# Tuning a nanobody against a Pseudomonas DUF6966 protein

The target is a DUF6966 domain-containing protein from Pseudomonas.

Target sequence: MTFSDTFTSLEFRFSLGNETSTNRRYLSIPVSNGLVDYEEHYAIEDAHFDAWMLEPSAALPMVIRCRRRQMDHALMIAPGANRGASGERGFSVAEIATIMERIAALLRDGHCPSWADGIEAQRARLSHSSDEVRRNILGMYGGMGSICDLVLYSDGVLLRQATDELHELLGWLHEWGSSRCRSGLAPR

Starting nanobody, numbered sequentially along the chain: QVQLQESGGGLVQPGGSLRLSCAASGFTFSNYIMSWVRQAPGEGREWVSYISPKGDRTYYARSVKGRFTIARDNVKNTLYLLMDSLKSDDTAVYYCARVDVTERFDEESIHWGQGTQVTVSS

Predicted starting complex, target first:
Amino acid sequence: MTFSDTFTSLEFRFSLGNETSTNRRYLSIPVSNGLVDYEEHYAIEDAHFDAWMLEPSAALPMVIRCRRRQMDHALMIAPGANRGASGERGFSVAEIATIMERIAALLRDGHCPSWADGIEAQRARLSHSSDEVRRNILGMYGGMGSICDLVLYSDGVLLRQATDELHELLGWLHEWGSSRCRSGLAPR
Amino acid sequence: QVQLQESGGGLVQPGGSLRLSCAASGFTFSNYIMSWVRQAPGEGREWVSYISPKGDRTYYARSVKGRFTIARDNVKNTLYLLMDSLKSDDTAVYYCARVDVTERFDEESIHWGQGTQVTVSS
């Protein structure tokens, strides 16, 4: 197999390209096993390739799933015995801002504008005080009727896929909010 | 409740022009990448063009680049495809599509219109 990168996102650390022998489109992520740095290549549909070339930040959920080994069924080369890991220890500010932006969009599609406004307000403050943003975000997850209990509807119809996506993104946002609130030697 | 309704297809001679429209409802149109897809008789679907949510970035398949123009009106929630220099190879049913690029790999996550027929014939 010969992999030819068409585009590389330095900000989100992934590449898009074409495997030249089969003309299959891929997304790749950098991994390391401590001895060798290499790329893992995941087969993607043409529609996703074209759309992510247009809006690279929209690939971020796929990138995260790949880093978490949740996309192994799409691997173009089966991993060896000494498989590398991405080495990422949580989310960058750019990644969290992108996650918040997508959460707000889903909330607006589901007619939850007060929740969307709250997320957008916290996203706007990321560059000033990430610790305060973390605390405010975590405050949204507490109790019955919190953000994590939302089910999205439009005109009385359940938005199942949007709701599932929302909860995945909220899970990642919660992980970010819970990190960096602890000191000491425990790994993240 | 995503609804996409295409219109503007018809019969046209080679070298002619058409303008396709797609009325969108049931979602926040300005948040989504939109696309035109075509399907010729007996063939698979071909992704023709994409437009960013703001309308400031576009992409075209090589088969149509330079002849087709994708546009959107985020006030009217309408997607357009302006087709010039039409060829017989452009004969197909044209579909408006919302591309949910952040969804998991599930074909049910792509939302399609009903289609509009374009026929290029002398």
């Amino acid at each position: 197999m010969t992999f030819s990168d068409t585009f590389t996102s330095l900000e989100f650390r992934f590449s898009l390209g074409n495997e030249t022998s089969t003309n299959r489109r891929y997304l790749s992520i950098p991994v390391s096993n401590g001895l060798v740095d290499y790329e893992e290549h995941y087969a993607i549909e043409d529609a996703h390739f074209d759309a992510w070339m247009l809006e690279p930040s929209a690939a971020l959920p796929m990138v995260i799933r790949c880093r978490r080994r949740q996309m192994d069924h799409a691997l173009m080369i089966a991993p060896g015995a000494n498989r590398g890991a991405s080495g990422e220890r949580g989310f960058s500010v750019a990644e969290i801002a992108t996650i918040m932006e997508r959460i707000a969009a889903l909330l607006r599609d589901g007619h939850c504008p007060s929740w969307a406004d709250g997320i957008e307000a916290q996203r706007a403050r990321l560059s000033h005080s990430s610790d305060e943003v973390r605390r405010n975000i975590l405050g949204m997850y507490g109790g019955m009727g919190s953000i994590c209990d939302l089910v999205l509807y439009s005109d009385g119809v359940l938005l199942r896929q949007a709701t599932d996506e929302l909860h995945e993104l909220l899970g990642w946002l919660h992980e970010w909010g819970s990190s960096r609130c602890r000191s000491g030697l425990a790994p993240r | 409740q995503v609804q996409l309704q295409e219109s503007g297809g018809g019969l046209v001679q080679p070298g002619g022009s058409l303008r396709l429209s797609c009325a969108a409802s049931g979602f926040t149109f300005s948040n989504y990448i939109m696309s035109w897809v075509r399907q010729a008789p007996g063939e698979g679907r071909e992704w023709v063009s994409y437009i960013s949510p703001k309308g400031d970035r576009t992409y075209y398949a090589r088969s149509v680049k330079g002849r087709f123009t994708i546009a959107r009106d985020n006030v009217k929630n309408t997607l357009y495809l302006l087709m010039d220099s039409l060829k017989s190879d452009d004969t197909a049913v044209y579909y408006c599509a919302r591309v949910d690029v952040t969804e998991r790999f599930d074909e049910e996550s792509i939302h399609w219109g009903q289609g509009t027929q374009v026929t290029v014939s002398s």

Every structure and every verdict on binding here comes from computation, not measurement.

## 1. F27H+T58F+E103D

With F27H+T58F+E103D in place, the target is predicted to be engaged about as well as by the start. In the binder's CDR3 loop, Glu103 rests against target Gln161, near the like-charged Glu165. The shorter Asp103 forms a salt bridge with target Arg65, but sits near another acid, Glu168, while binder Thr102 loses contacts. These effects may cancel. Binder positions 27 and 58 make little contact before or after. The start remains the best design so far.

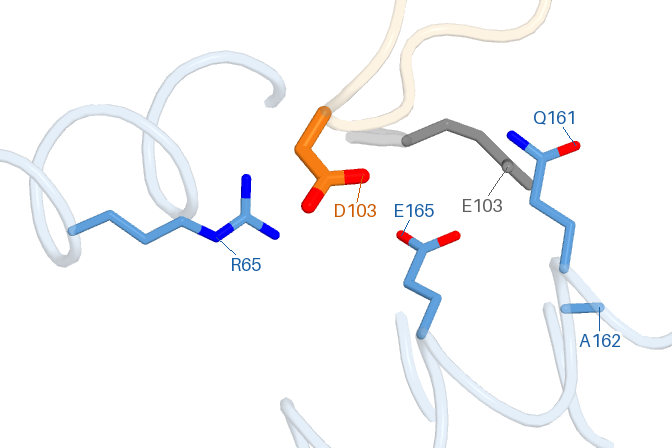
E103D, with the old side chain gray, the new one orange, and target Arg65, Gln161 and Glu165 blue. Dashes in these pictures mark polar contacts in a single prediction; the discussion ignores those that don't recur across predictions.

## 2. R104S+F105L

The prediction is that R104S+F105L weakens binding. Binder Arg104 pairs with target Glu168, though close to the positive Arg65, and binder Phe105 nestles against target His48, Met62 and Met71. Serine cannot keep the salt bridge, which may contribute, but the mutant has no reliable pose to check.

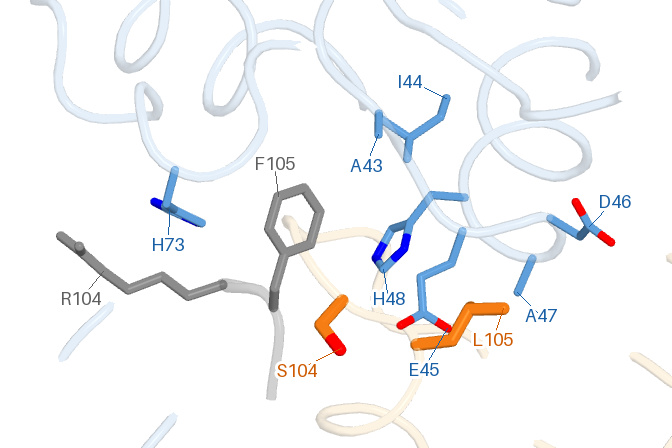
R104S+F105L laid onto the earlier pose, near target Glu45, His48 and His73.

## 3. V99W+R104N

Relative to the best design so far, V99W+R104N greatly weakens the predicted association. Binder Val99 only grazes target Ala51, and tryptophan may be too large for that spot. Asn104 also gives up the charge that pairs with target Glu168. The mutant's placement is uncertain, so both explanations are inferences.

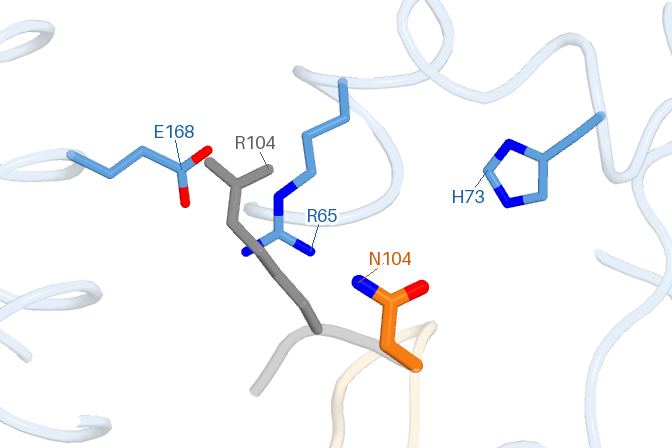
R104N laid onto the earlier pose, with target Arg65, His73 and Glu168.

## 4. V101P+D106T+S109T

With V101P+D106T+S109T, modelled engagement is far worse. Binder Val101 sits against target Ala51, Trp52 and Ala58, and its backbone hydrogen-bonds to Trp52. Binder Asp106 and Ser109 merely brush target Gln161. Proline restricts the backbone and could distort CDR3, though no dependable pose shows this.

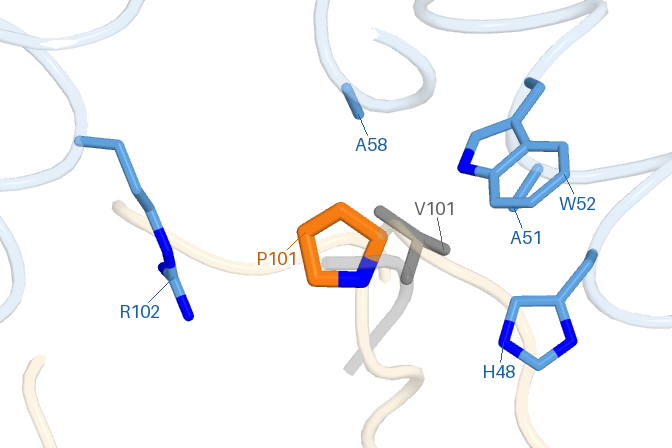
V101P overlaid on the earlier pose, among target Ala51, Trp52 and Ala58.

## 5. P53G+V99W

P53G+V99W is expected to weaken binding sharply. In CDR2, glycine removes the Pro53 ring that leans on target Glu55 and probably loosens the loop. The new contacts are unclear, but both mutants carrying Trp99 fare badly, which casts suspicion on bulk beside target Ala51.

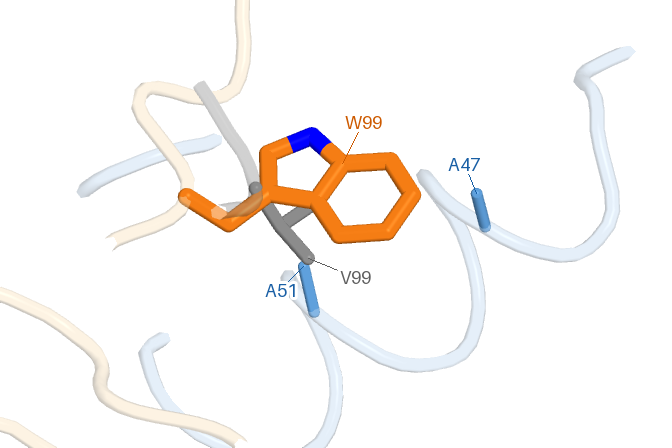
V99W beside target Ala47 and Ala51.

## 6. I33L+V101W

Compared with the best design so far, I33L+V101W makes the computed association much weaker. Binder Ile33, in CDR1, contacts target Ala51 and Glu55, while binder Val101 lies against the same helical patch. Tryptophan may overfill a space that suits valine, although the mutant cannot be placed reliably and Leu33 could share the blame.

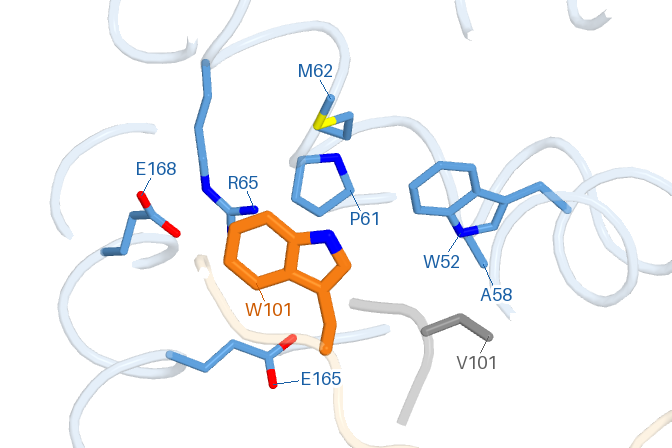
V101W laid onto the earlier pose, near target Trp52, Ala58, Met62 and Arg65.

## 7. V99K+S109R

With V99K+S109R in place, predicted engagement is far poorer, and no trustworthy pose emerges. Two small residues with little target contact become long and positive. Lys99 might bury a charge near target Ala51, and Arg109 might be repelled by target Arg160.

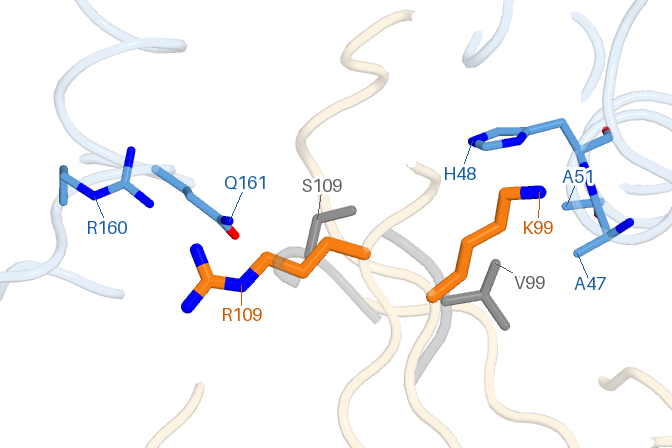
V99K+S109R overlaid on the earlier pose, with target Ala51, Arg160 and Gln161.

## 8. R57K+V101T+F105L

The prediction is that R57K+V101T+F105L weakens binding greatly. Binder Arg57 lies along target Leu54 and hydrogen-bonds to its backbone, which lysine may not reproduce. Thr101 brings a hydroxyl to a largely nonpolar patch, and Leu105 replaces the ring beside target His48. Each change looks conservative, and with the pose unresolved their effects cannot be separated.

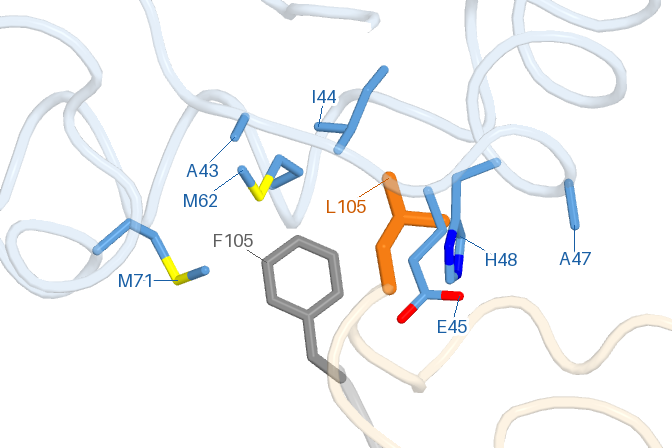
F105L laid onto the earlier pose, near target His48, Met62 and Met71.

## 9. T28N+R57M+T102W

Relative to the best design so far, T28N+R57M+T102W weakens the modelled association. All three original side chains make hydrogen bonds: binder Thr28 to target Asp109, binder Arg57 to the backbone of target Leu54, and binder Thr102 to target Arg102 and Glu165. Methionine and tryptophan probably sacrifice some of these, though the new arrangement is uncertain.

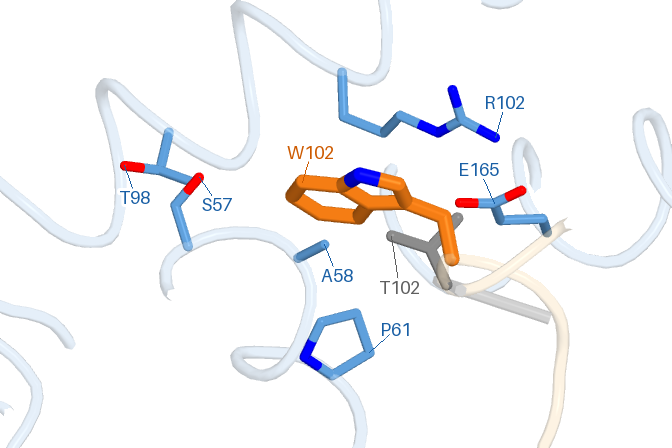
T102W among target Ala58, Pro61, Arg102 and Glu165.

## 10. F27M+N31S+P53S

With F27M+N31S+P53S in place, the target is predicted to be engaged far better. Where binder Pro53 only leans on target Glu55, Ser53 hydrogen-bonds to it through both backbone and side chain. Serine offers an amide NH and a hydroxyl, donors that suit a carboxylate and that proline lacks.

Binder Asn31 hardly reaches target Ala105, whereas Ser31 bonds to target Asp109 and, through its backbone, Arg102. Met27 stays peripheral, skimming target Leu159. The new bonds plausibly outweigh contacts lost at binder Thr28 and Val101, though no single change can take the credit. All three carry forward as the best design so far.

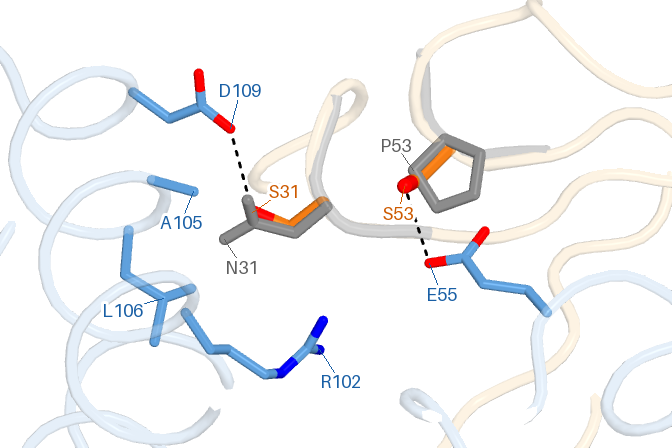
N31S+P53S with target Glu55, Arg102 and Asp109, the old binder laid onto the new pose.

## 11. S53K+F105Q

S53K+F105Q is expected to weaken binding. Lys53 keeps the backbone bond to target Glu55 but loses the side-chain bond, and forms no salt bridge in exchange. Binder Phe105, which now contacts target His48, Trp52, Met62 and Met71, becomes a glutamine with no lasting partner. A polar amide seems a poor match for that greasy patch.

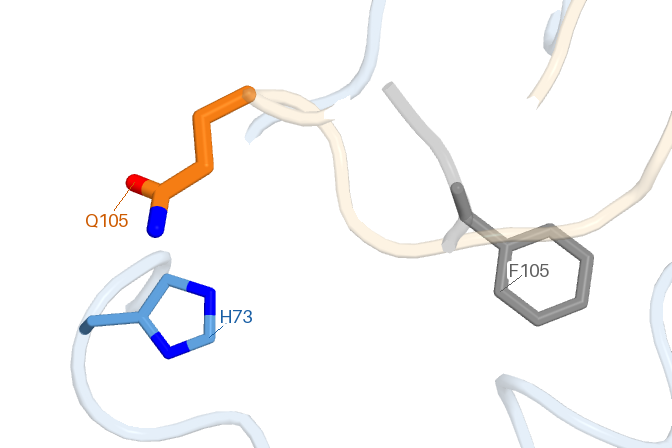
F105Q with target His73, the old binder laid onto the new pose.

## 12. R98N+F105N

Against the best design so far, R98N+F105N weakens the computed association. Binder Arg98 hydrogen-bonds to target Gln161, which the shorter Asn98 does not. Asn105 bonds to target His48 but abandons the nonpolar packing. The binder shifts, and its Trp47 and Tyr50 lose their packing against target Ala47. New hydrogen bonds elsewhere apparently do not compensate.

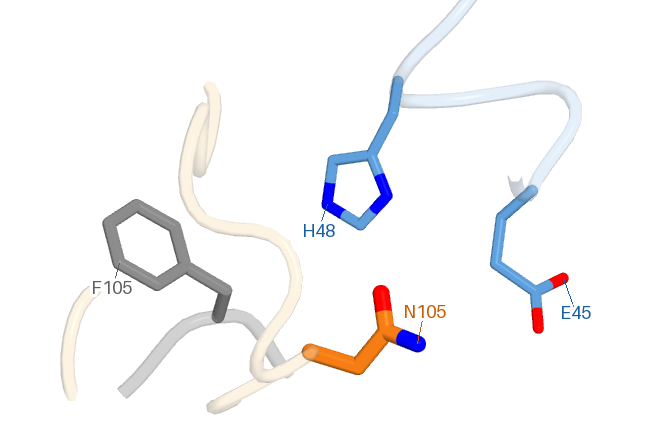
F105N with target Glu45 and His48, the old binder overlaid on the new pose.

## 13. D100M+E107R

With D100M+E107R, modelled engagement is far worse. Met100 keeps the backbone bond to target His48 but loses the aspartate's bond to target Gln161. Binder Glu107 lies at the edge of target Glu45, yet reversing its charge yields no steady contact. Binder Phe105 also slips off target His48. These losses seem to outweigh gains that include a salt bridge from binder Arg104 to target Glu168.

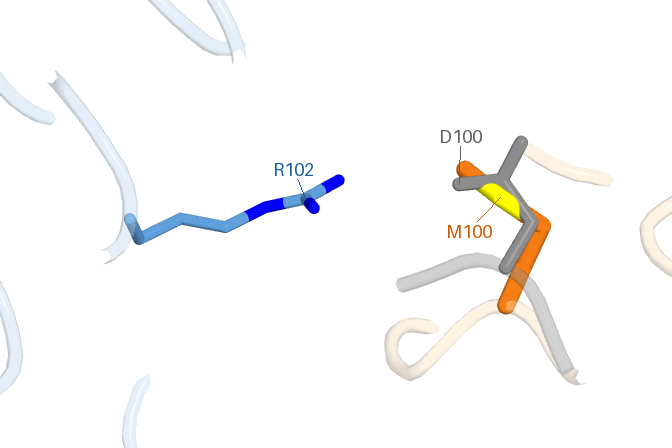
D100M with target Arg102, the old binder laid onto the new pose.

## 14. Y50D+S52K

The prediction is that Y50D+S52K weakens binding severely. Binder Tyr50 covers target Ala47, Asp50 and Ala51 and hydrogen-bonds to that aspartate. The change removes the ring and would set one acid against another, while Lys52 may crowd target Leu54, where serine fits. There is no reliable pose to confirm either idea.

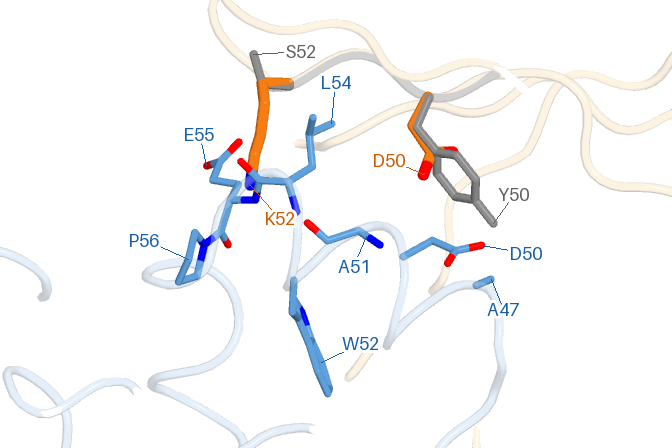
Y50D+S52K laid onto the earlier pose, with target Ala47, Asp50, Ala51 and Leu54.

## 15. D100M+E103W

Relative to the best design so far, D100M+E103W greatly weakens the predicted association. Binder Glu103 scarcely meets the target, whereas Trp103 settles against target Pro61, Arg65 and Met71. But Met100 loses the bonds to target His48 and Gln161, and the pose shifts, costing packing at binder Trp47 and Tyr50. Both Met100 mutants fare badly, suggesting that the aspartate matters, though neither isolates it.

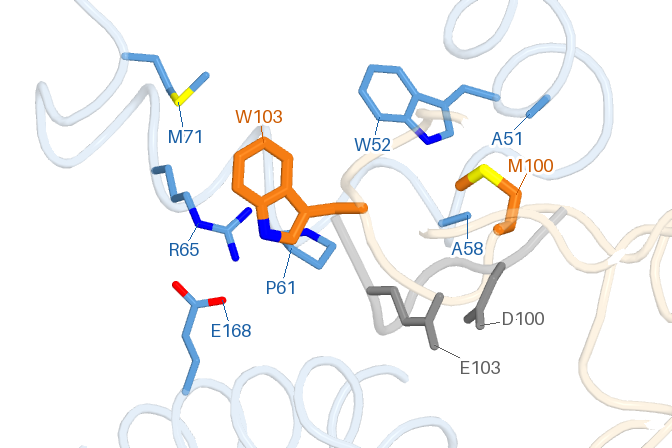
D100M+E103W with target Trp52, Pro61, Arg65 and Met71, the old binder laid onto the new pose.

## 16. Y50H+S53P+V101I

With Y50H+S53P+V101I in place, computed engagement is far poorer. Restoring Pro53 removes the donors that bond to target Glu55. His50 may not reach target Asp50 as tyrosine does, and Ile101 adds bulk beside target Ala58. Any of these could contribute, and the mutant's placement is unresolved.

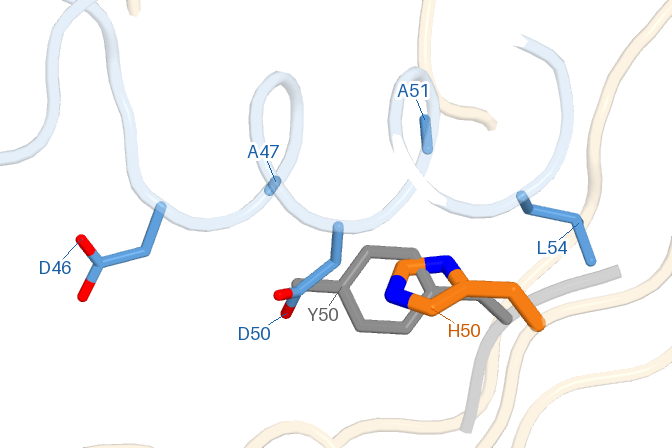
Y50H beside target Ala47, Asp50 and Ala51.

## 17. T28N+E107K

T28N+E107K is expected to weaken binding sharply. Binder Thr28 rests against target Leu106 and Asp109, and asparagine lacks its methyl group. Lys107 might seem a good partner for target Glu45, but both mutants with a positive residue here do badly. No dependable pose emerges, and the old contacts do not explain so large a drop.

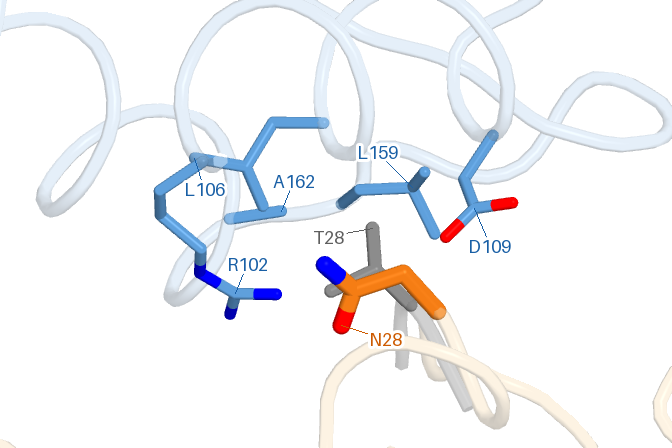
T28N near target Arg102, Leu106 and Asp109.

## 18. F105L+I110F

Compared with the best design so far, F105L+I110F strengthens the predicted association. Leu105 keeps contact with target His48, Met62 and Met71 but leaves target Trp52, which binder Val101 picks up. Binder Ile110 lies against target His48 alone, while the broader Phe110 also covers target Ala47.

Leu105 also appears in two poorer mutants, so its effect may depend on context, or the accompanying changes may have caused those losses. Here the pair seems to improve packing, and both changes are kept.

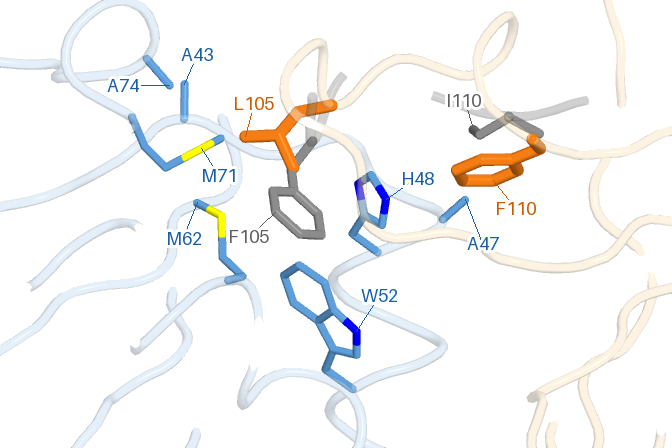
F105L+I110F with target Ala47, His48, Trp52, Met62 and Met71.

## What this target wants from a binder

The best design overall is mutant 18, which carries F27M+N31S+P53S+F105L+I110F. It is predicted to bind far better than the start, with a confidently modelled interface.

Final sequence: QVQLQESGGGLVQPGGSLRLSCAASGMTFSSYIMSWVRQAPGEGREWVSYISSKGDRTYYARSVKGRFTIARDNVKNTLYLLMDSLKSDDTAVYYCARVDVTERLDEESFHWGQGTQVTVSS

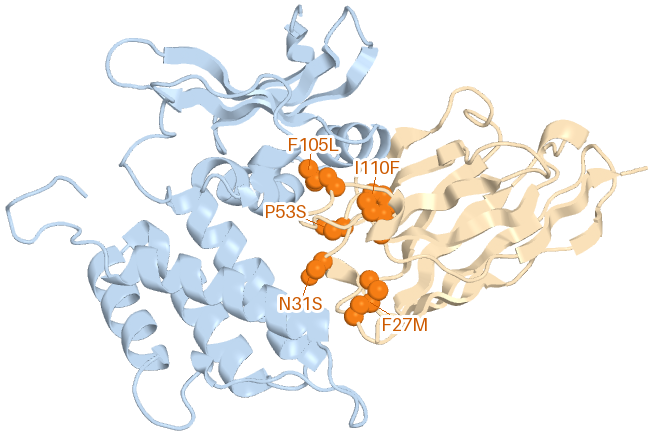
The whole final complex, with the target pale blue, the binder pale orange, and side chains that differ from the start as orange spheres.

The predictions favor well-fitted nonpolar side chains over the target's Ala47, His48, Ala51, Trp52, Met62 and Met71. On the binder, that means aromatics at Trp47, Tyr50 and Phe110, compact hydrophobes at Ile33, Val99 and Val101, and leucine or phenylalanine at 105.

Around that core, they favor hydrogen bonds, often from small residues. Binder Ser53 meets target Glu55, binder Tyr50 meets target Asp50, and binder Thr28 meets target Asp109. The backbone of binder Ser31 bonds to target Arg102, while binder Arg98, Asp100 and His111 converge on target Gln161.

They disfavor binders with bulky or charged residues at 99, replacements for Val101, polar amides at 105, methionine at 100, proline at 53, asparagine at 28, positive charge at 107, or no tyrosine at 50. Every mutant combines several changes, so these are trends across the series and not isolated effects.